Mutating a minibinder against a Pseudomonas CdiI immunity protein

The target, a CdiI immunity protein domain-containing protein from Pseudomonas: MLKHPFLNKPYQPKFRHFLSPFDIYDREETLGEIFTTYNINHKRDREKLIKKYIIDKSTDLNYRHRKLLVDTLGDALEDETYDFSQALNQAPGFYCSLPWGWSDMEDPRGFFEDIYRMTNEWWKDDLQKASLEDPSTW

The starting design, a 66-residue minibinder: RREELERQFRATRRKHRPARAELRRIYAMGLKGWKLALITADIVEALDDYDRQMAELIRQIEELDQ

Backbone model:
Amino acid sequence: MLKHPFLNKPYQPKFRHFLSPFDIYDREETLGEIFTTYNINHKRDREKLIKKYIIDKSTDLNYRHRKLLVDTLGDALEDETYDFSQALNQAPGFYCSLPWGWSDMEDPRGFFEDIYRMTNEWWKDDLQKASLEDPSTW
Amino acid sequence: RREELERQFRATRRKHRPARAELRRIYAMGLKGWKLALITADIVEALDDYDRQMAELIRQIEELDQ
Repeated sequence: MLKHPFLNKPYQPKFRHFLSPFDIYDREETLGEIFTTYNINHKRDREKLIKKYIIDKSTDLNYRHRKLLVDTLGDALEDETYDFSQALNQAPGFYCSLPWGWSDMEDPRGFFEDIYRMTNEWWKDDLQKASLEDPSTW
Repeated sequence: RREELERQFRATRRKHRPARAELRRIYAMGLKGWKLALITADIVEALDDYDRQMAELIRQIEELDQ
């Protein structure tokens, strides 16, 4: 059983965790302002955000954790009818806050497809290494 | 019935306060990247769940007043 990378408990990834690096809660005037310099509806800006905040920060996750996280997104994308705007829905209380305007982004499925494509591209060797292992041994 | 719902509300609020305090403490640590993201994810989910539970209890209590 694979442990959480930073806590002493089982690792239970959800594809929504790909959004957690963009959480601006309690940092709206600093981190939030940085995100306003990007247009989330523009493919090149999506790729810059994914590269900088998801891909480039990946050294905190080992290859097994990255594999499991990526697989949750792959599984979600296999359902062609799933409405990915649901993953952008912010509940009352706002303990995890998306950057301004992201809940209304154009083509939210496309954004998650870009995350999936880029993680498979940039993490290719690590994901292949994990795919040759039996997760039950983890 | 009303007293039981109010007891459940207070019990949930009692869990909510330390979880919210822990989340604020973690944000103050200066963590970055995936470490911050994944450490906070479960606490955020729990707080959202507590909020939903409390909102539902309030709705049920208000139904008793009708």

The site on the target includes a largely hydrophobic pocket formed by H17, F18, P21, I54, K57, L61 and L69. Target loops add nonpolar surface at P5, F6, Y25, Y95 and C96, and charges at K9, K14 and D23. The binder meets the site with its first and second helices. All structures and binding outcomes here come from computation, not measurement. Each variant is made from the running best and compared with it, beginning with the starting design.

Q: Could you check whether W34F gives the target a stronger predicted partner than the starting design?

A: No, a weaker one. The binder's W34, on helix 2, sits in the target's pocket and hydrogen bonds to the backbone of I54. Phenylalanine is smaller and has no ring NH to donate that bond, which may be why the variant cannot be placed reliably on the target.

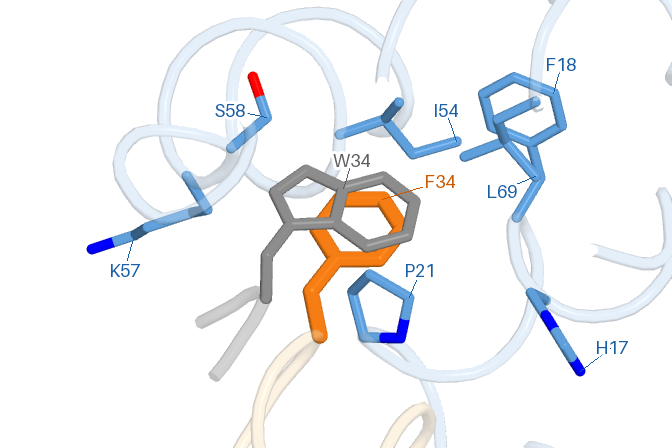
W34F near target H17, F18, P21 and I54, with the old side chain gray, the new one orange and target residues blue. Dashes in these pictures mark polar contacts in a single prediction; the text follows the consensus of the predictions, so the two can differ.

Q: How is predicted binding affected by W34I?

A: Negatively. No dependable binding mode emerges. Isoleucine is hydrophobic, but its short, branched side chain probably cannot span the target pocket from F18 to L69 as tryptophan does.

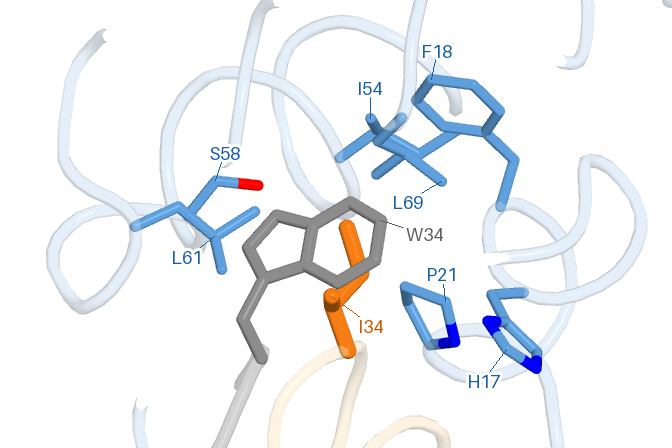
W34I with target F18, P21, I54, L61 and L69.

Q: What is the predicted binding consequence of L23F/Y27E?

A: Decline. On binder helix 1, L23 rests against target Y95, while Y27 lies against target Y25 and hydrogen bonds to D23. The variant's placement is uncertain. Glutamate could repel D23 and phenylalanine could crowd Y95, but the two effects cannot be separated.

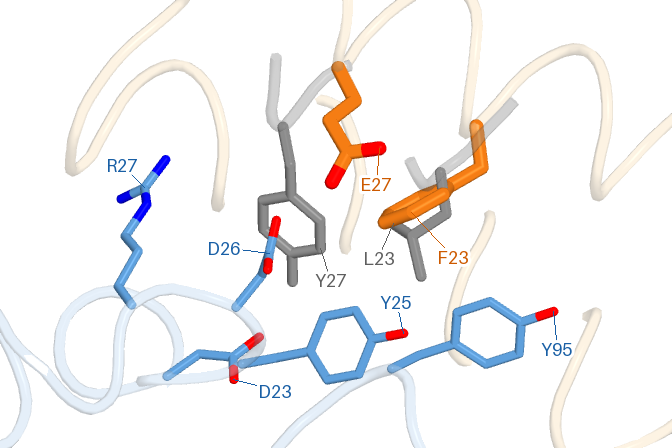
L23F/Y27E with target D23, Y25 and Y95.

Q: Is Y27F/K32Y expected to give the target a stronger partner than the running best?

A: No, a weaker one, with no settled position on the target. Phenylalanine keeps the ring at binder position 27 but lacks the hydroxyl that bonds to target D23. That is a plausible cost, although the tyrosine replacing K32, a binder loop residue without a lasting contact, may also matter.

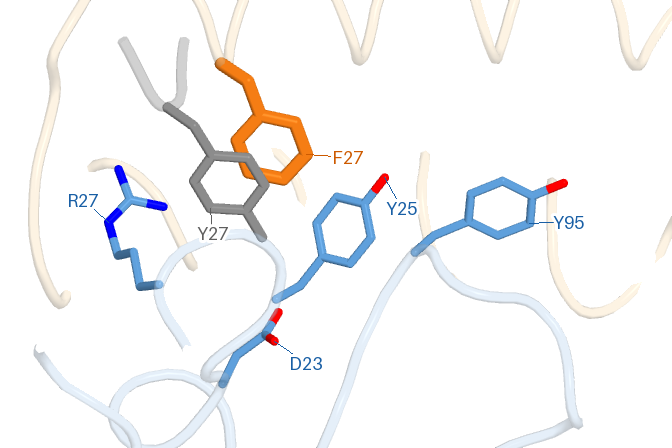
Y27F with target D23, Y25, R27 and Y95.

Q: How does W34L affect modelled binding?

A: Negatively. Leucine often suits hydrophobic pockets, yet here the model finds no convincing complex. It likely misses both tryptophan's broad, flat surface and its hydrogen bond to target I54.

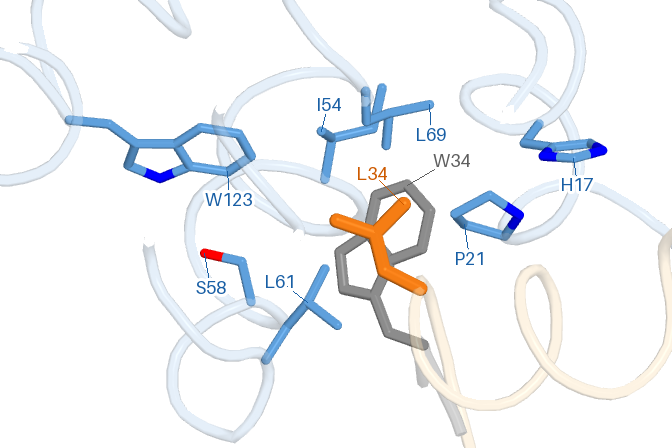
W34L with target H17, P21, I54 and L61.

Q: What verdict describes the computed effect of K32N on binding?

A: None. The variant fares about the same, and K32 stays. Neither lysine nor asparagine at this binder loop position touches the target consistently, so there seems little to gain or lose.

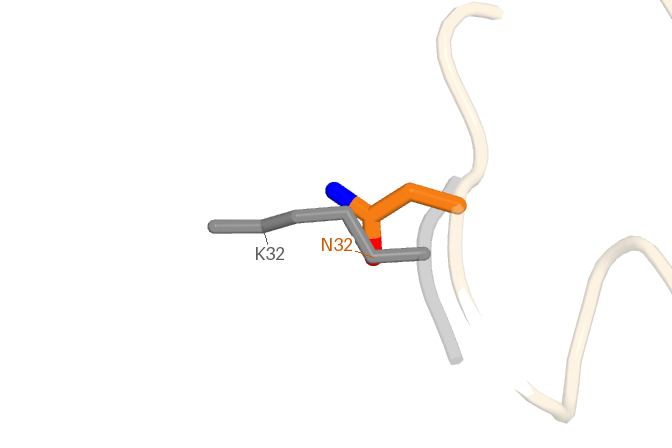
K32N, with no target residue close enough to be drawn.

Q: Could you check whether W34N makes a stronger predicted partner for the target?

A: No, a weaker one, and its contacts are uncertain. Asparagine can donate a hydrogen bond, as tryptophan does, but it is probably too short and polar for a pocket lined by target F18, I54 and L69.

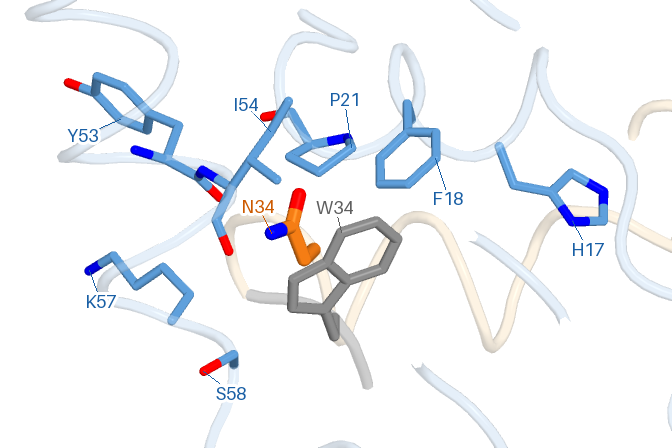
W34N laid onto the earlier design's pose, with target H17, F18, P21 and I54.

Q: How is predicted binding affected by Y27R/E45D?

A: Positively, and by a large margin. The binder's new R27 still lies against target Y25, but replaces the hydrogen bond to D23 with a salt bridge and also bonds to the backbone of Y95. A long, positive side chain with several donors appears well suited to this spot. On helix 2, D45 keeps glutamate's packing and salt bridge with target K14 and adds a hydrogen bond to target H17.

Elsewhere, binder D42 meets target L7, binder L23 leaves Y95, and binder L38 loses its backbone hydrogen bond to target H4. The gain belongs to the pair, and both mutations enter the running best.

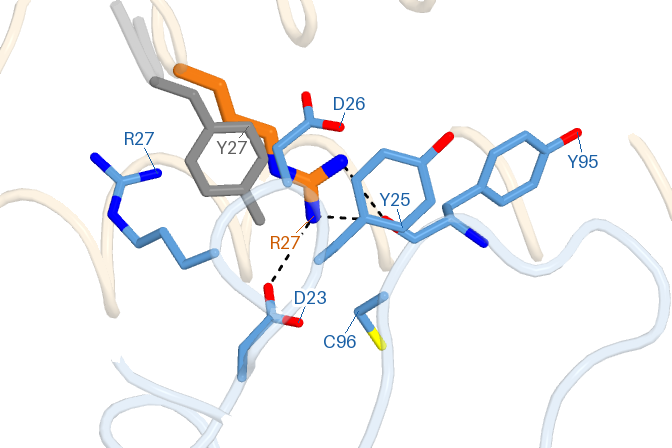
Y27R with target D23, Y25 and Y95.

Q: What does the model predict for binding with L36M/A37R?

A: Decline, and a steep one. On binder helix 2, L36 only grazes the target's R27, while A37 fits against target S20 and P21. The variant has no trustworthy pose. Arginine may be too bulky for alanine's place, though methionine's share is unknown.

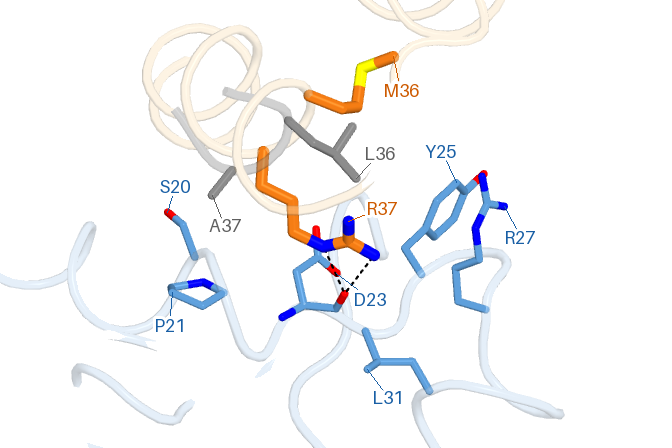
L36M/A37R with target S20, P21 and R27.

Q: Does I39L give the target a stronger predicted partner than the running best?

A: Yes, a stronger partner, and L39 is carried forward. This helix 2 position touches target F6 and L7 both before and after, so leucine's different branching may simply fit them better. Nearby, binder L38 regains its backbone bond to target H4 and reaches L61, while binder W34 loses contact with target H17 and K57, and binder D42 with L7. These mixed shifts do not clearly explain the gain.

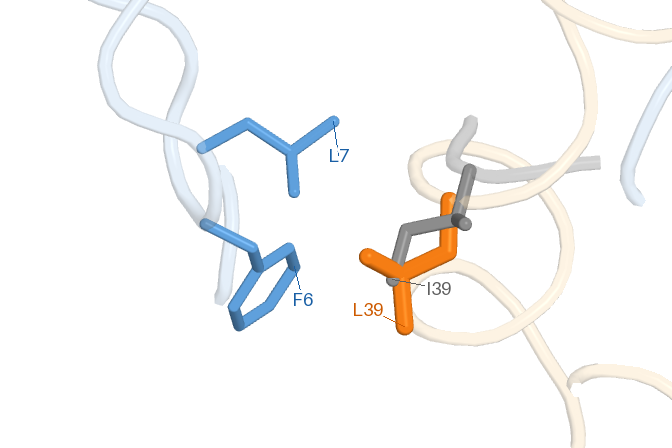
I39L with target F6 and L7.

Q: How does computed binding respond to L38F/V44L?

A: Very negatively. On helix 2, the binder's L38 nestles against target P5, F6 and L61, and its V44 against target Y95 and C96. With both enlarged, the binder no longer docks reliably, suggesting that at least one of these spaces cannot take the new shape.

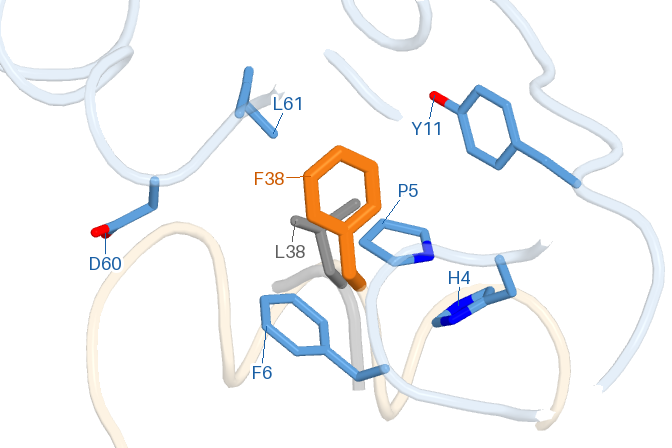
L38F with target H4, P5, F6 and L61.

Q: What verdict sums up the predicted binding consequence of D48P/D51Y?

A: Decline, a large one. On binder helix 2, P48 packs against target A91 and Y95, which aspartate only brushed. Y51 still touches Y95 but loses D51's hydrogen bond to it, and binder H16 loses its own bond to Y95. Contacts around binder W34 and L38 also shift. The lost bonds could be responsible, as could proline's tendency to distort a helix.

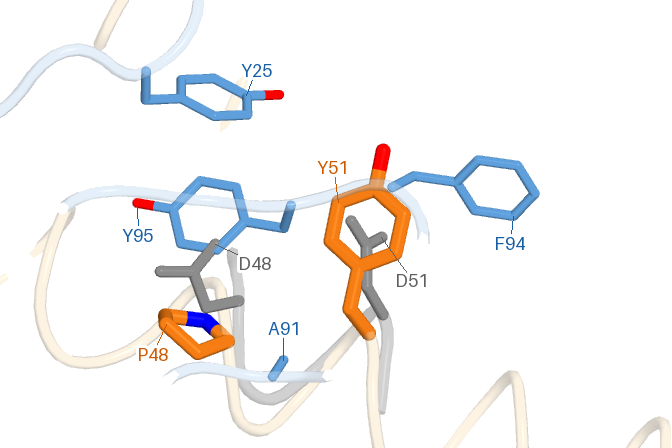
D48P/D51Y with target Y25, A91, F94 and Y95, the old binder laid onto the new pose.

Q: Could you check whether R20V/R27W is predicted to give the target a stronger partner?

A: No, a far weaker one. On binder helix 1, V20 touches target Y95 as arginine did. W27 keeps the contact with target Y25 but gives up the salt bridge to D23 and the bond to the Y95 backbone. Binder L23 and W34 regain contact with target Y95 and K57, respectively. The extra packing apparently cannot replace those polar links, although R20V may contribute to the loss.

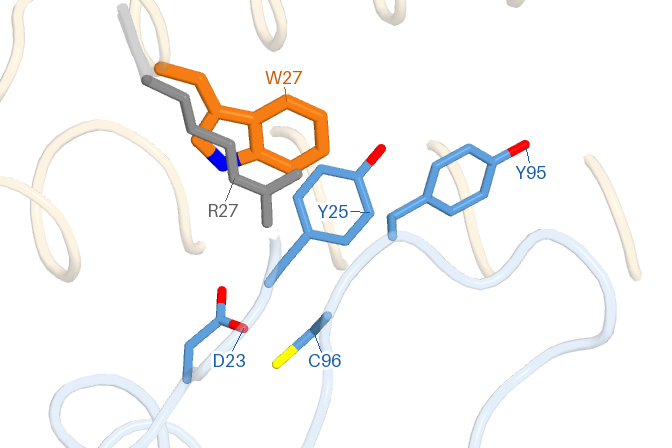
R27W with target D23, Y25, Y95 and C96.

Q: How is modelled binding affected by D48E?

A: It isn't, really, and D48 stays. The longer glutamate reaches from helix 2 to form a salt bridge with target R16 and sits more fully against A91 and Y95. The added contacts bring no clear benefit, perhaps because ordering a flexible, charged side chain and stripping its water offsets them.

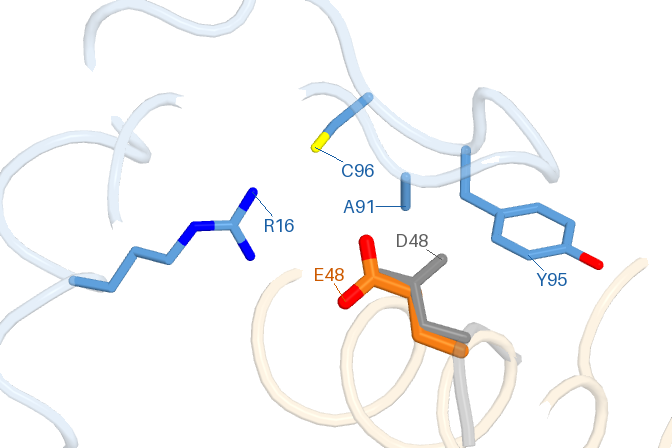
D48E with target R16, A91 and Y95.

Q: What is the expected effect of L31V/W34L on binding?

A: Decline, a severe one, leaving no credible pose. The binder's loop residue L31 bonds through its backbone to the target's R27, and valine might disturb that geometry. W34L again takes the large ring out of the pocket. Since it was unfavorable alone in the starting design, it probably accounts for at least part of the loss.

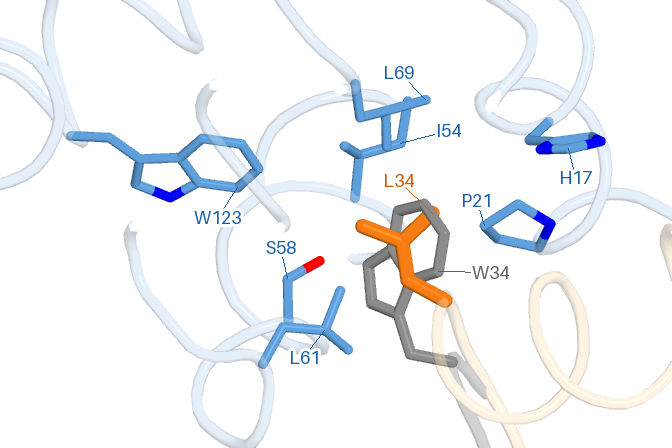
W34L with target P21, I54, S58, L61 and L69.

Q: Does L36D/V44I give the target a stronger predicted partner than the running best?

A: Yes, a stronger partner, and both helix 2 mutations are kept. Binder D36 turns a packing contact with the target's R27 into a salt bridge. I44 keeps valine's branching and its contacts with target Y95 and C96 while adding a carbon. Charge pairing, a snugger fit or both may help.

Elsewhere, binder W34 regains target H17 and K57, and binder L38 regains H17. Binder R20 leaves Y95, and the backbone bonds from binder L31 and L38 to the target disappear.

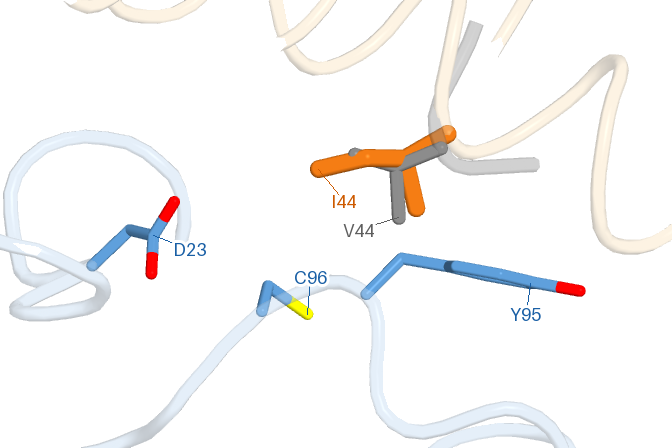
V44I with target D23, Y95 and C96.

Q: How does L38S/D51V affect predicted binding?

A: Very negatively, and the complex becomes uncertain. Serine offers little of the nonpolar surface that binder L38 presents to target P5, F6 and H17, and valine cannot reproduce binder D51's hydrogen bond to target Y95. Either loss could matter.

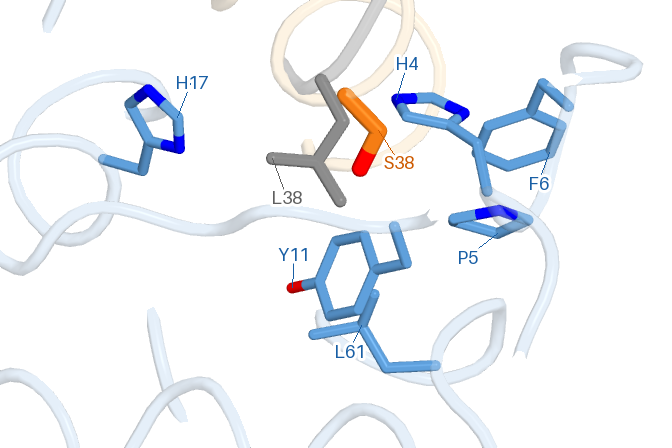
L38S with target P5, F6 and H17.

Q: What is the computed binding consequence of K35R/D45E?

A: None to speak of, so the running best stands. On binder helix 2, R35 leans on target F6 as lysine did. E45 keeps the packing and salt bridge with target K14 and the hydrogen bond to H17. Both mutations preserve charge and contacts, which probably explains the similar result.

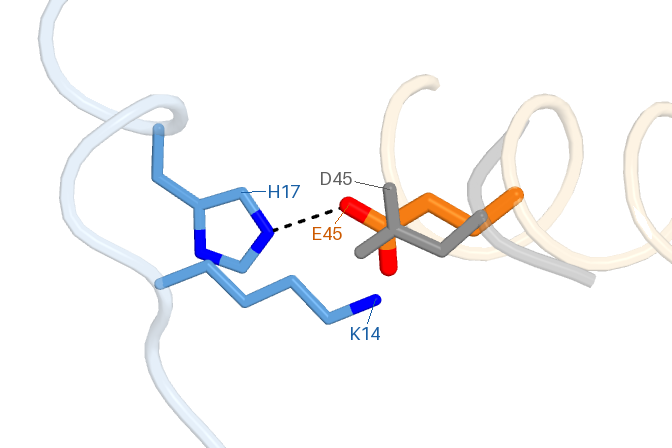
D45E with target K14 and H17.

The best design overall carries Y27R/L36D/I39L/V44I/E45D. Its interface is modelled with confidence, and it is predicted to bind far better than the starting design.

Its sequence: RREELERQFRATRRKHRPARAELRRIRAMGLKGWKDALLTADIIDALDDYDRQMAELIRQIEELDQ

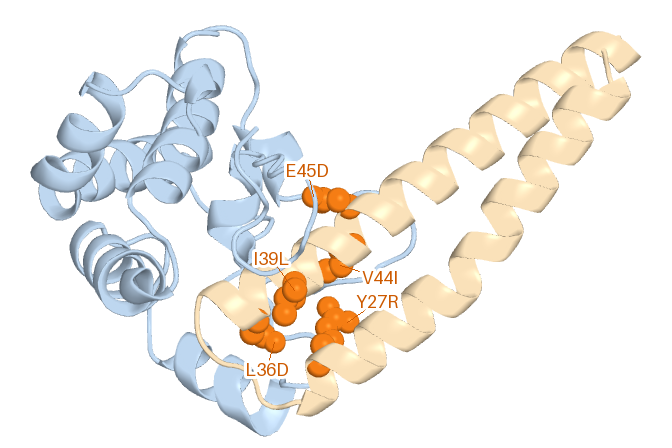
The whole final complex, with the target pale blue, the binder pale orange and side chains that differ from the start as orange spheres.

For this target, the predictions favor tryptophan at binder position 34, filling the hydrophobic pocket and bonding to the backbone of target I54. Along the same helix they favor closely fitted nonpolar side chains: a small A37 against target S20 and P21, leucines at 38 and 39 over target P5, F6 and L7, and isoleucine at 44 against target Y95 and C96.

Around that core, they favor complementary charges. Binder R27 pairs with target D23, while binder D36, D42 and D45 pair with target R27, K9 and K14, respectively. Glutamate also appears acceptable at 45. Binder H16 and D51 hold target Y95 through hydrogen bonds, with binder L47 packed alongside. The mutations K32N and D48E make little predicted difference.

The predictions argue against shrinking W34, even to another aromatic or hydrophobic residue. With less certainty, because those mutations came in pairs, they also disfavor bulk at 37, an aromatic or small polar residue at 38, proline within helix 2, and side chains at 27 or 51 that give up the polar bonds to target D23 and Y95.